This site on the NLPA lipoprotein poses a mixed chemical problem. Its strands and neighbouring helices set greasy leucine, valine and proline side chains beside a lysine and two acidic residues, so a binder has to cover nonpolar surface without stranding charged groups.

Target sequence: MGLYSKRHKTLAAVPDGATVTLPSDPVNAARALNILAQVGWVQVKPGTDPLVVSERDVVSNPKRLKLVPLEAAQAPRSLDDADVAAIPRATSPSPTGCA

Starting nanobody: DVQLVESGGGLVQAGGSLRVSCAASGRTSSIKTMGWFRQAPGKEREFVAAILSFGGTTYYADSVKGRFTISRDSAKNTVYLQMNSLKPEDTAVYYCAAAPRYGLRSQFGPNFFNYWGQGTQVTVSS

Computed backbone of the complex, before any changes:
Amino acid sequence: MGLYSKRHKTLAAVPDGATVTLPSDPVNAARALNILAQVGWVQVKPGTDPLVVSERDVVSNPKRLKLVPLEAAQAPRSLDDADVAAIPRATSPSPTGCA
Amino acid sequence: DVQLVESGGGLVQAGGSLRVSCAASGRTSSIKTMGWFRQAPGKEREFVAAILSFGGTTYYADSVKGRFTISRDSAKNTVYLQMNSLKPEDTAVYYCAAAPRYGLRSQFGPNFFNYWGQGTQVTVSS
């Protein structure tokens, strides 16, 4: 899961009121909300299970971000219309990653 | 399987205010986006405002920004449109609309929405 933008080069350049898209499925939505919390854009209620975090658990949104869940069919165009998108990353298979 | 019922339309003088409401019933848990359209005689139905059930995100047509406010009472499955500083050009039938999906502003044409109310007349006299 990563944050992507066509419009902004750094996290600091993202303005207040920015539109941030995230996956609409519960698992990836929870991952996206945790990343937004890790970068300091939202706060999640203390004690919330990170695997089931939802928008109801967001207790602070100081940049007043417009959070928009998207279905996979909408994802190809999200960066044309949004400031930031939280998108699942493809994991790279690596022979050296054998455990 | 979703029904939308508008109320609160009426006659108001230019510069006045009016609040319209839309109550949703039926399978309301499937609703992700609710909004308002309007249609004046001889014109196409045009987007006015929308609100998402996620995070309370709102969108407005440029012609109503700063004058109209959409809000939602999730406990009652009801959305409101507070219309301030009304102009004769705001005269139209106002339709409530709902969709089982989220979207971005560029997607909010009539074809995005699956469920429609019967409309409520708003008339602004000069």
């Amino acid at each position: 899961m990563g944050l992507y933008s066509k419009r902004h080069k750094t996290l600091a350049a993202v303005p207040d009121g920015a539109t941030v898209t995230l996956p609409s499925d519960p698992v990836n939505a929870a991952r996206a909300l945790n990343i937004l919390a890790q970068v300091g854009w939202v706060q999640v209620k203390p004690g919330t299970d990170p695997l089931v975090v939802s928008e109801r658990d967001v207790v602070s949104n100081p940049k007043r971000l417009k959070l928009v869940p998207l279905e996979a069919a909408q994802a190809p165009r999200s960066l044309d219309d949004a400031d930031v998108a939280a998108i699942p990353r493809a994991t790279s298979p690596s022979p050296t990653g054998c455990a | 399987d979703v029904q939308l019922v508008e109320s609160g339309g009426g006659l108001v003088q230019a510069g006045g205010s009016l609040r319209v409401s839309c109550a949703a019933s039926g399978r309301t848990s499937s609703i992700k986006t609710m909004g308002w359209f309007r249609q004046a005689p001889g014109k196409e139905r045009e987007f006015v405002a929308a609100i998402l059930s996620f995070g309370g995100t709102t969108y407005y047509a440029d012609s109503v920004k700063g004058r109209f406010t959409i809000s939602r009472d999730s406990a009652k499955n009801t959305v409101y449109l507070q219309m301030n500083s009304l102009k004769p050009e705001d005269t139209a039938v106002y339709y409530c609309a709902a969709a089982p999906r989220y979207g971005l502003r560029s997607q909010f044409g009539p074809n995005f929405f699956n469920y429609w109310g019967q409309g409520t007349q708003v008339t602004v006299s000069s």

Numbering runs sequentially along each chain and follows no antibody scheme. All structures and binding effects here, however plausible, are computed predictions and not measurements. Each variant is built on and compared with the baseline, the best design so far.

## Variant 1: T58R

With T58R in CDR2, the prediction is essentially unchanged. The binder's Thr58 makes a backbone hydrogen bond to target Lys66, whereas arginine only grazes that like-charged residue. Threonine stays.

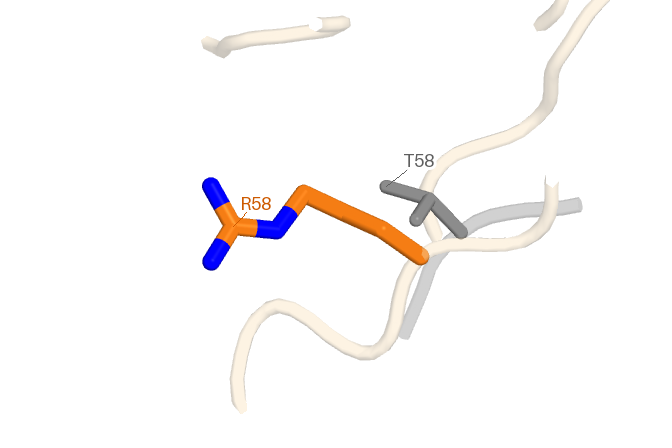
T58R, with no target residue near enough to draw; close-ups show old side chains in gray, new ones in orange and target residues in blue. Each close-up shows one of several predicted models, with close polar atoms joined by dashes; the text counts only contacts that most of the models share.

## Variant 2: T57N

The modelled interface deteriorates with T57N in CDR2. Thr57 lies against target Lys66 and hydrogen-bonds to the backbone of Leu67. Asparagine may fit that spot less well, but the variant has no reliable pose to inspect and is dropped.

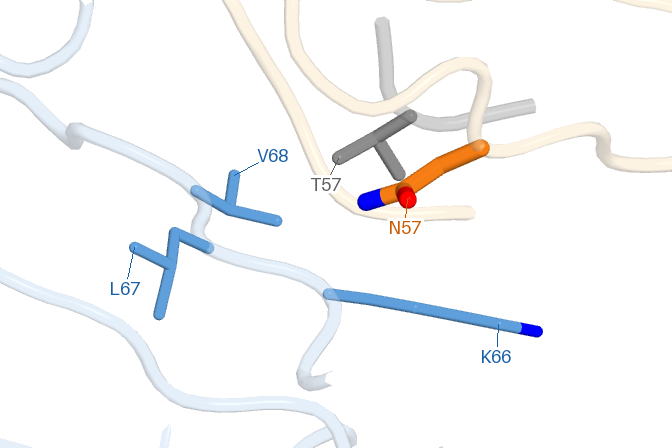
T57N beside target Lys66, Leu67 and Val68.

## Variant 3: G103L, L104M, Q107E

Three CDR3 substitutions, G103L, L104M and Q107E, together come out behind in the prediction. In the baseline, Leu104 rests on target Val68 and Asp81, while Gly103 and Gln107 merely brush target Val68 and Gln74, respectively. The variant cannot be placed confidently, no single change can be blamed, and none is kept.

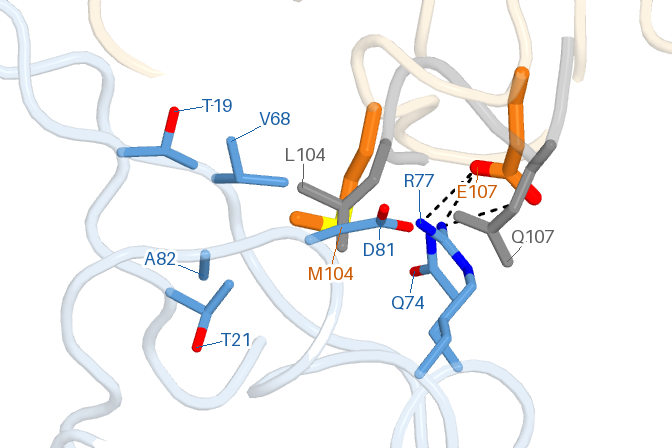
L104M and Q107E with target residues including Thr21, Val68, Gln74 and Asp81.

## Variant 4: G55F

G55F, in CDR2, improves the modelled interface. The binder's glycine hardly reaches the target's Glu55, but phenylalanine packs against Glu55, Val58, Asn61 and Leu67. The ring probably helps by covering surface that glycine leaves bare. Phe55 joins the baseline.

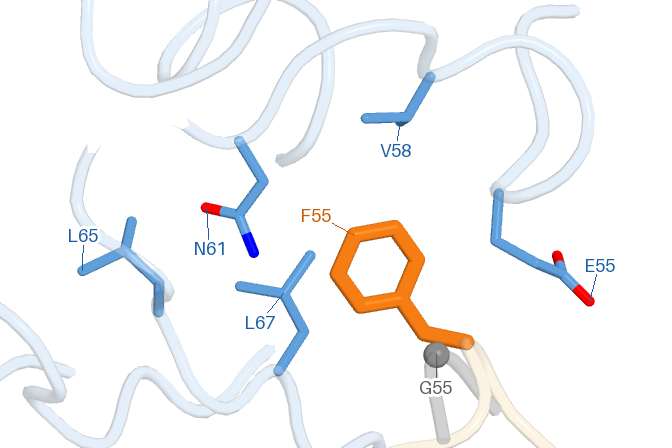
G55F among target Glu55, Val58, Asn61, Leu65 and Leu67.

## Variant 5: F54S

Next door, F54S comes out ahead in the prediction. Phe54 contacts target Leu22, Glu55, Leu67 and Pro69; serine keeps Pro69 and hydrogen-bonds to Glu55. Meanwhile the binder's Phe55 leaves Val58 and Asn61 for the target's Leu22 and Leu33, adding a backbone hydrogen bond to Glu55. The smaller neighbour appears to let that ring settle among the leucines. Ser54 is kept.

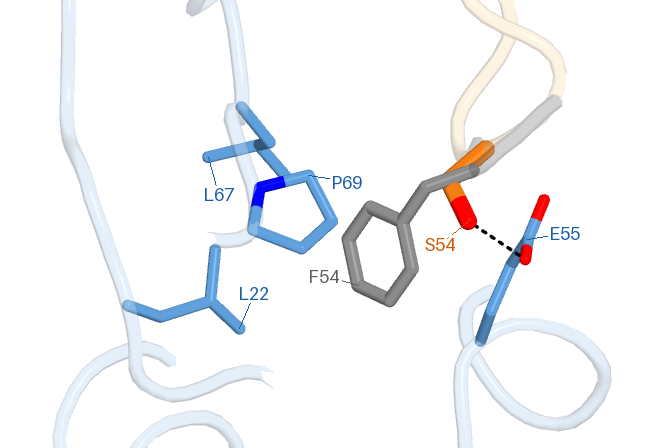
F54S with target Leu22, Glu55, Leu67 and Pro69.

## Variant 6: Y59F

The modelled interface improves with Y59F in CDR2. Tyrosine only skims target Lys66 and Val68, while phenylalanine packs against Lys66. Losing the hydroxyl may let the ring lie closer along the lysine's hydrocarbon stem. Phe59 carries forward.

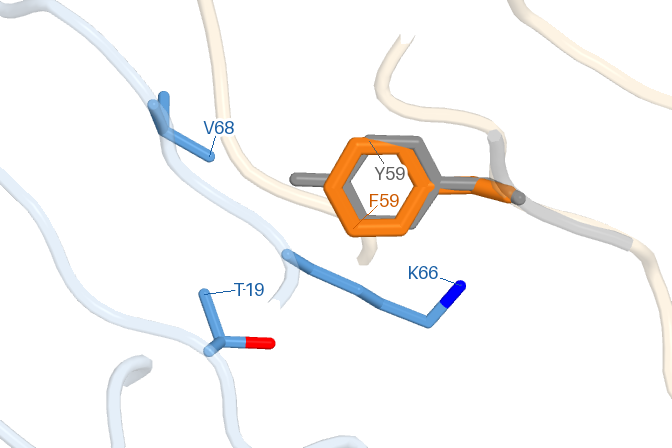
Y59F near target Thr19, Lys66 and Val68.

## Variant 7: F59W, L104W, S106G

Combining F59W in CDR2 with L104W and S106G in CDR3 comes out far behind in the prediction. In the baseline, Phe59 covers target Lys66, Leu104 sits among target Thr21, Val68, Ser78 and Asp81, and Ser106 hydrogen-bonds to Asp81. No dependable pose emerges. Tryptophan's bulk or the missing hydroxyl could be responsible, and the whole set is discarded.

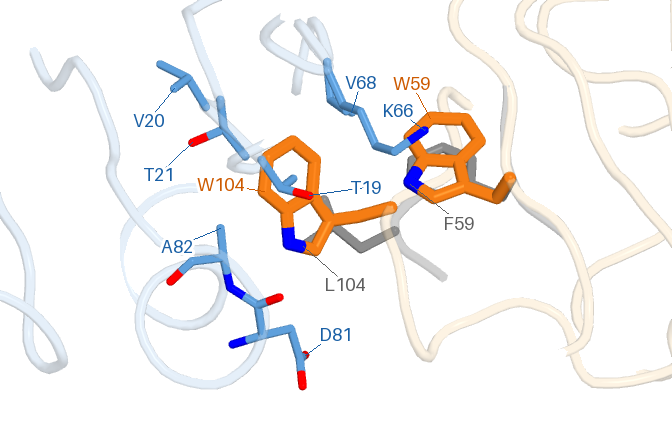
L104W and F59W laid onto the earlier design's pose, near target Thr21, Lys66, Val68 and Asp81.

## Variant 8: T58D

T58D leaves the prediction about level. Aspartate retains this CDR2 position's backbone hydrogen bond to target Lys66 and adds a salt bridge with it. The cost of stripping water from both charges may offset their attraction. The baseline keeps Thr58.

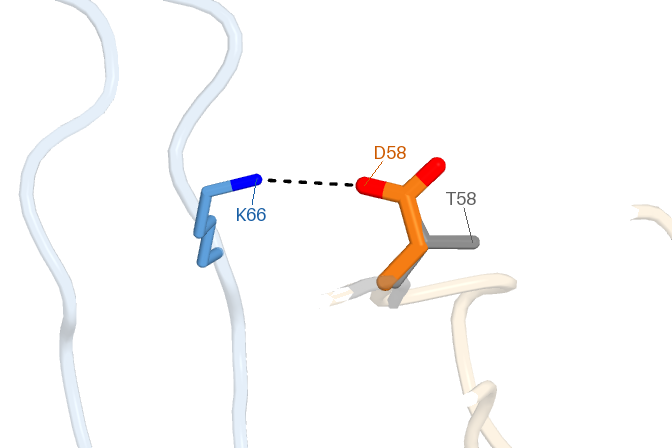
T58D beside target Lys66.

## Variant 9: T57S

The modelled interface holds steady under T57S. Serine gives up threonine's packing on target Leu67 but still touches Lys66 and bonds to the Leu67 backbone, suggesting that the methyl group is dispensable. The baseline is unchanged.

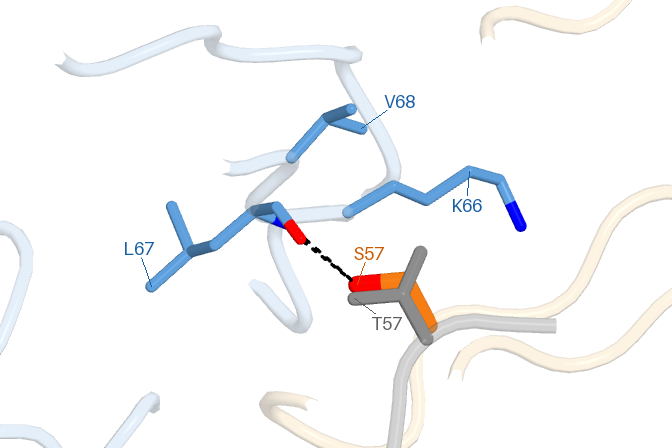
T57S with target Lys66, Leu67 and Val68.

## Variant 10: Y102F

In CDR3, Y102F makes no appreciable difference to the prediction. Either ring lies on target Pro69, so the hydroxyl seems to contribute little. Tyr102 remains.

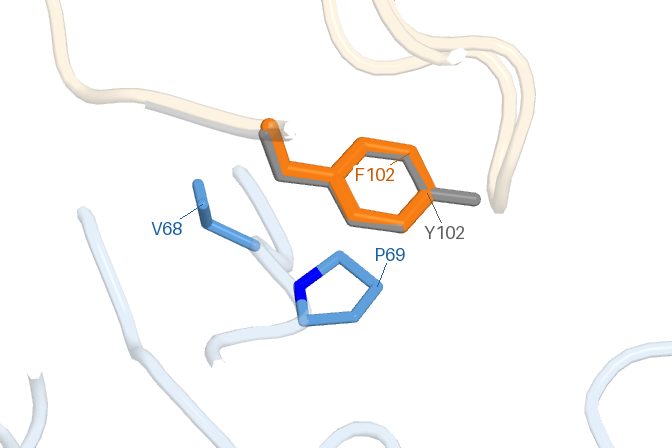
Y102F next to target Val68 and Pro69.

## Variant 11: S54Y, T57S, Q107M

S54Y and T57S in CDR2, with Q107M in CDR3, come out roughly even with the baseline. Tyr54 trades serine's hydrogen bond for packing on target Leu22, Glu55, Leu67 and Pro69. The binder's Phe55 returns to target Val58 and Asn61, losing Leu22, Leu33 and its backbone bond, which suggests that the two rings compete for one patch.

Ser57 again sheds packing on target Leu67, binder Phe59 picks up target Val68, and neither residue at binder position 107 makes steady contact. Gains and losses may cancel; nothing is adopted.

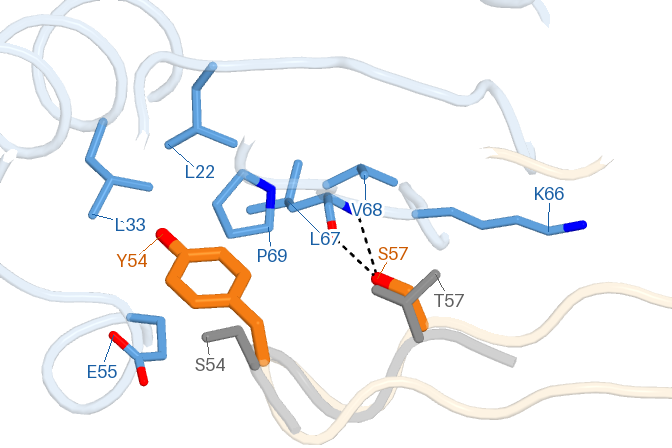
S54Y and T57S with target residues including Leu22, Leu33, Glu55 and Leu67.

## Variant 12: G56S, T57S, T58D

With G56S, T57S and T58D together in CDR2, the modelled interface improves. Binder position 56 has no steady target contact before or after. Ser57 loses packing on target Leu67 but keeps its Lys66 contact and its bond to the Leu67 backbone. Asp58 exchanges threonine's backbone hydrogen bond to Lys66 for a salt bridge.

T57S and T58D are each neutral alone, and G56S is not tested separately, so the gain belongs to the combination. The contacts do not fully explain it. All three enter the baseline.

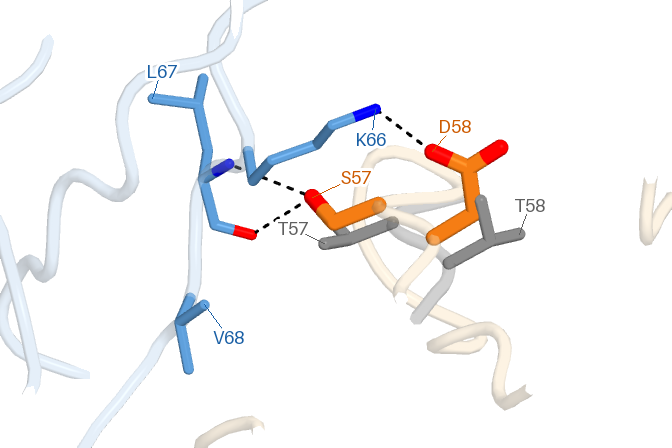
T57S and T58D beside target Lys66, Leu67 and Val68.

## Variant 13: L52P

The modelled interface deteriorates sharply with L52P in CDR2. Leucine packs on target Val68, whereas proline meets Pro69 instead. The binder's Ser54 loses Pro69, Phe59 loses Lys66, and Asp58 swaps its Lys66 salt bridge for a backbone hydrogen bond, although Tyr102 gains target Ser24 and Leu70. Proline's constrained backbone plausibly shifts the whole loop. Leu52 stays.

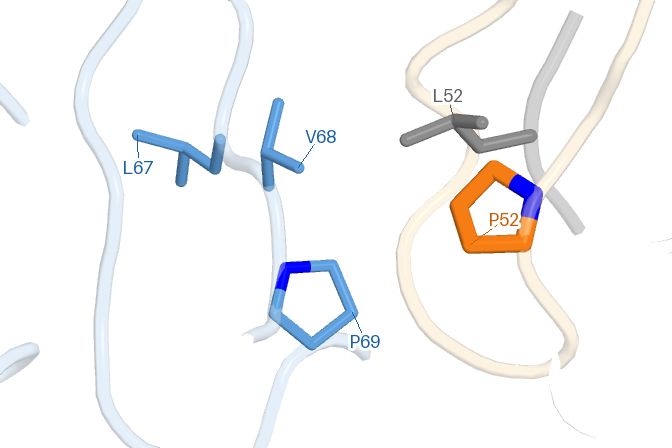
L52P with target Leu67, Val68 and Pro69.

## Variant 14: F55S

F55S comes out far behind in the prediction. Phe55 packs against target Leu22, Leu33, Glu55, Leu67 and Pro69, with a backbone hydrogen bond to Glu55. Serine offers only a hydrogen bond to the Leu67 backbone, and binder Asp58 regains its backbone bond to target Lys66. Neither seems to compensate for uncovering the hydrophobic patch, so Phe55 is retained.

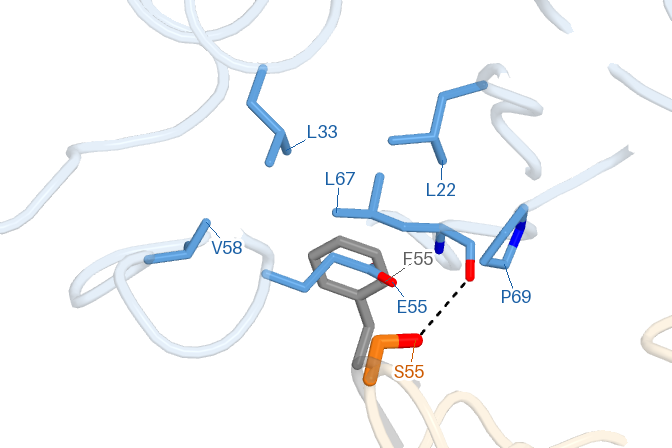
F55S facing target Leu22, Leu33, Glu55, Val58, Leu67 and Pro69.

## Variant 15: D58G

Under D58G, the modelled interface deteriorates. The salt bridge with target Lys66 gives way to a backbone hydrogen bond. Since threonine and arginine fare about as well as aspartate on earlier baselines, glycine's flexibility may matter alongside the lost charge. Asp58 stays.

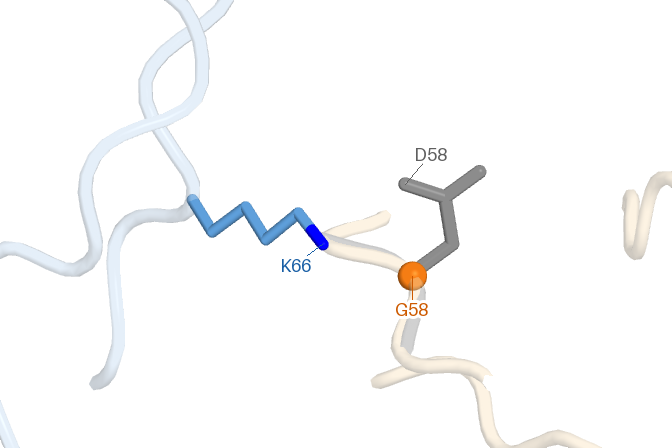
D58G beside target Lys66.

## Variant 16: S57Y

S57Y falls far behind in the prediction and is rejected. Ser57 nestles against target Lys66 and bonds to the Leu67 backbone, while the tyrosine variant finds no trustworthy pose. Together with the asparagine result, this suggests room for only a small side chain.

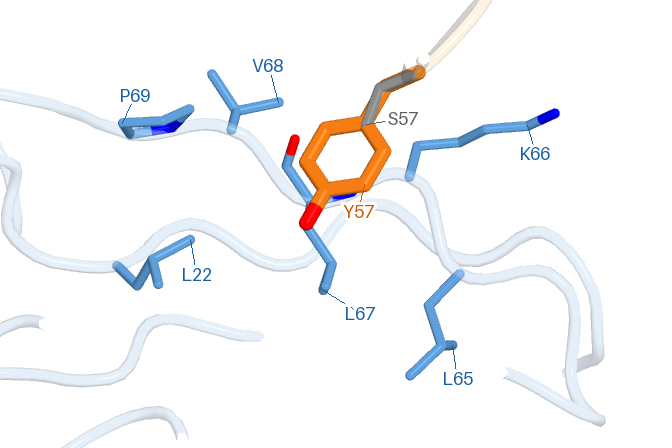
S57Y laid onto the earlier design's pose, near target Leu22, Lys66, Leu67 and Val68.

## Variant 17: L52Y, S54F, D58T

When L52Y, S54F and D58T are combined in CDR2, the modelled interface deteriorates greatly. They replace Leu52 on target Val68, Ser54 on target Glu55 and Pro69, and Asp58 on target Lys66. Two added rings may crowd the loop, but without a credible pose the cause is unresolved. None is kept.

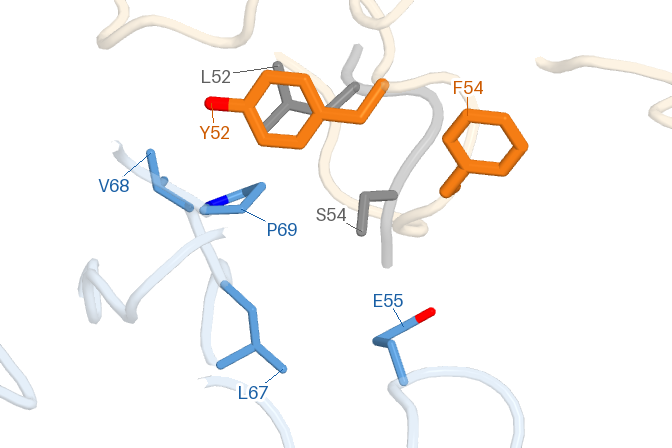
L52Y and S54F with target Glu55, Leu67, Val68 and Pro69.

## What the predictions favor

The best design is variant 12, which differs from the start by F54S, G55F, G56S, T57S, T58D and Y59F. It comes out far ahead of the starting nanobody in the prediction, with moderate confidence in its modelled interface.

Final sequence: DVQLVESGGGLVQAGGSLRVSCAASGRTSSIKTMGWFRQAPGKEREFVAAILSSFSSDFYADSVKGRFTISRDSAKNTVYLQMNSLKPEDTAVYYCAAAPRYGLRSQFGPNFFNYWGQGTQVTVSS

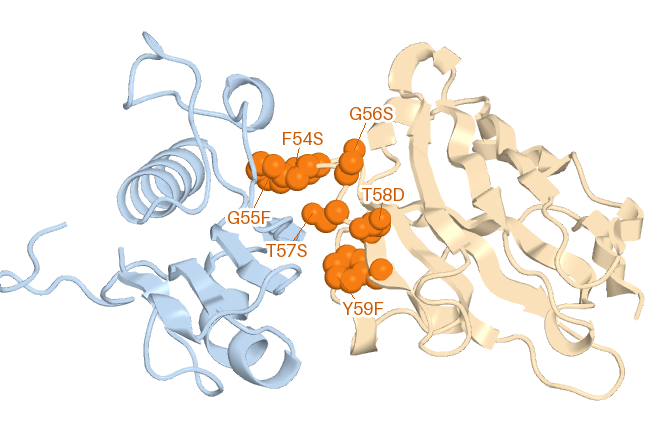
The final complex, with the target in pale blue, the binder in pale orange and side chains that differ from the start as orange spheres.

The predictions favor an interface carried mainly by CDR2. At binder position 55, that means a large hydrophobic ring over target Leu22, Leu33, Leu67 and Pro69, with serine at 54 leaving it room and bonding to target Glu55. Position 57 suits a small hydroxyl residue against the target's Leu67 backbone, and 52 suits leucine on Val68. Target Lys66 is met by phenylalanine at binder position 59 and aspartate at 58, the latter coming out ahead only in company with Ser56 and Ser57.

In CDR3, tyrosine or phenylalanine at 102 serves equally on target Pro69. The binder's Leu104 and Ser106 hold the region around target Asp81, though neither is varied alone.

The predictions disfavor proline at binder position 52, a small side chain at 55, asparagine or tyrosine at 57 and glycine at 58. Both combinations that introduce two bulky aromatic residues at once also fare much worse.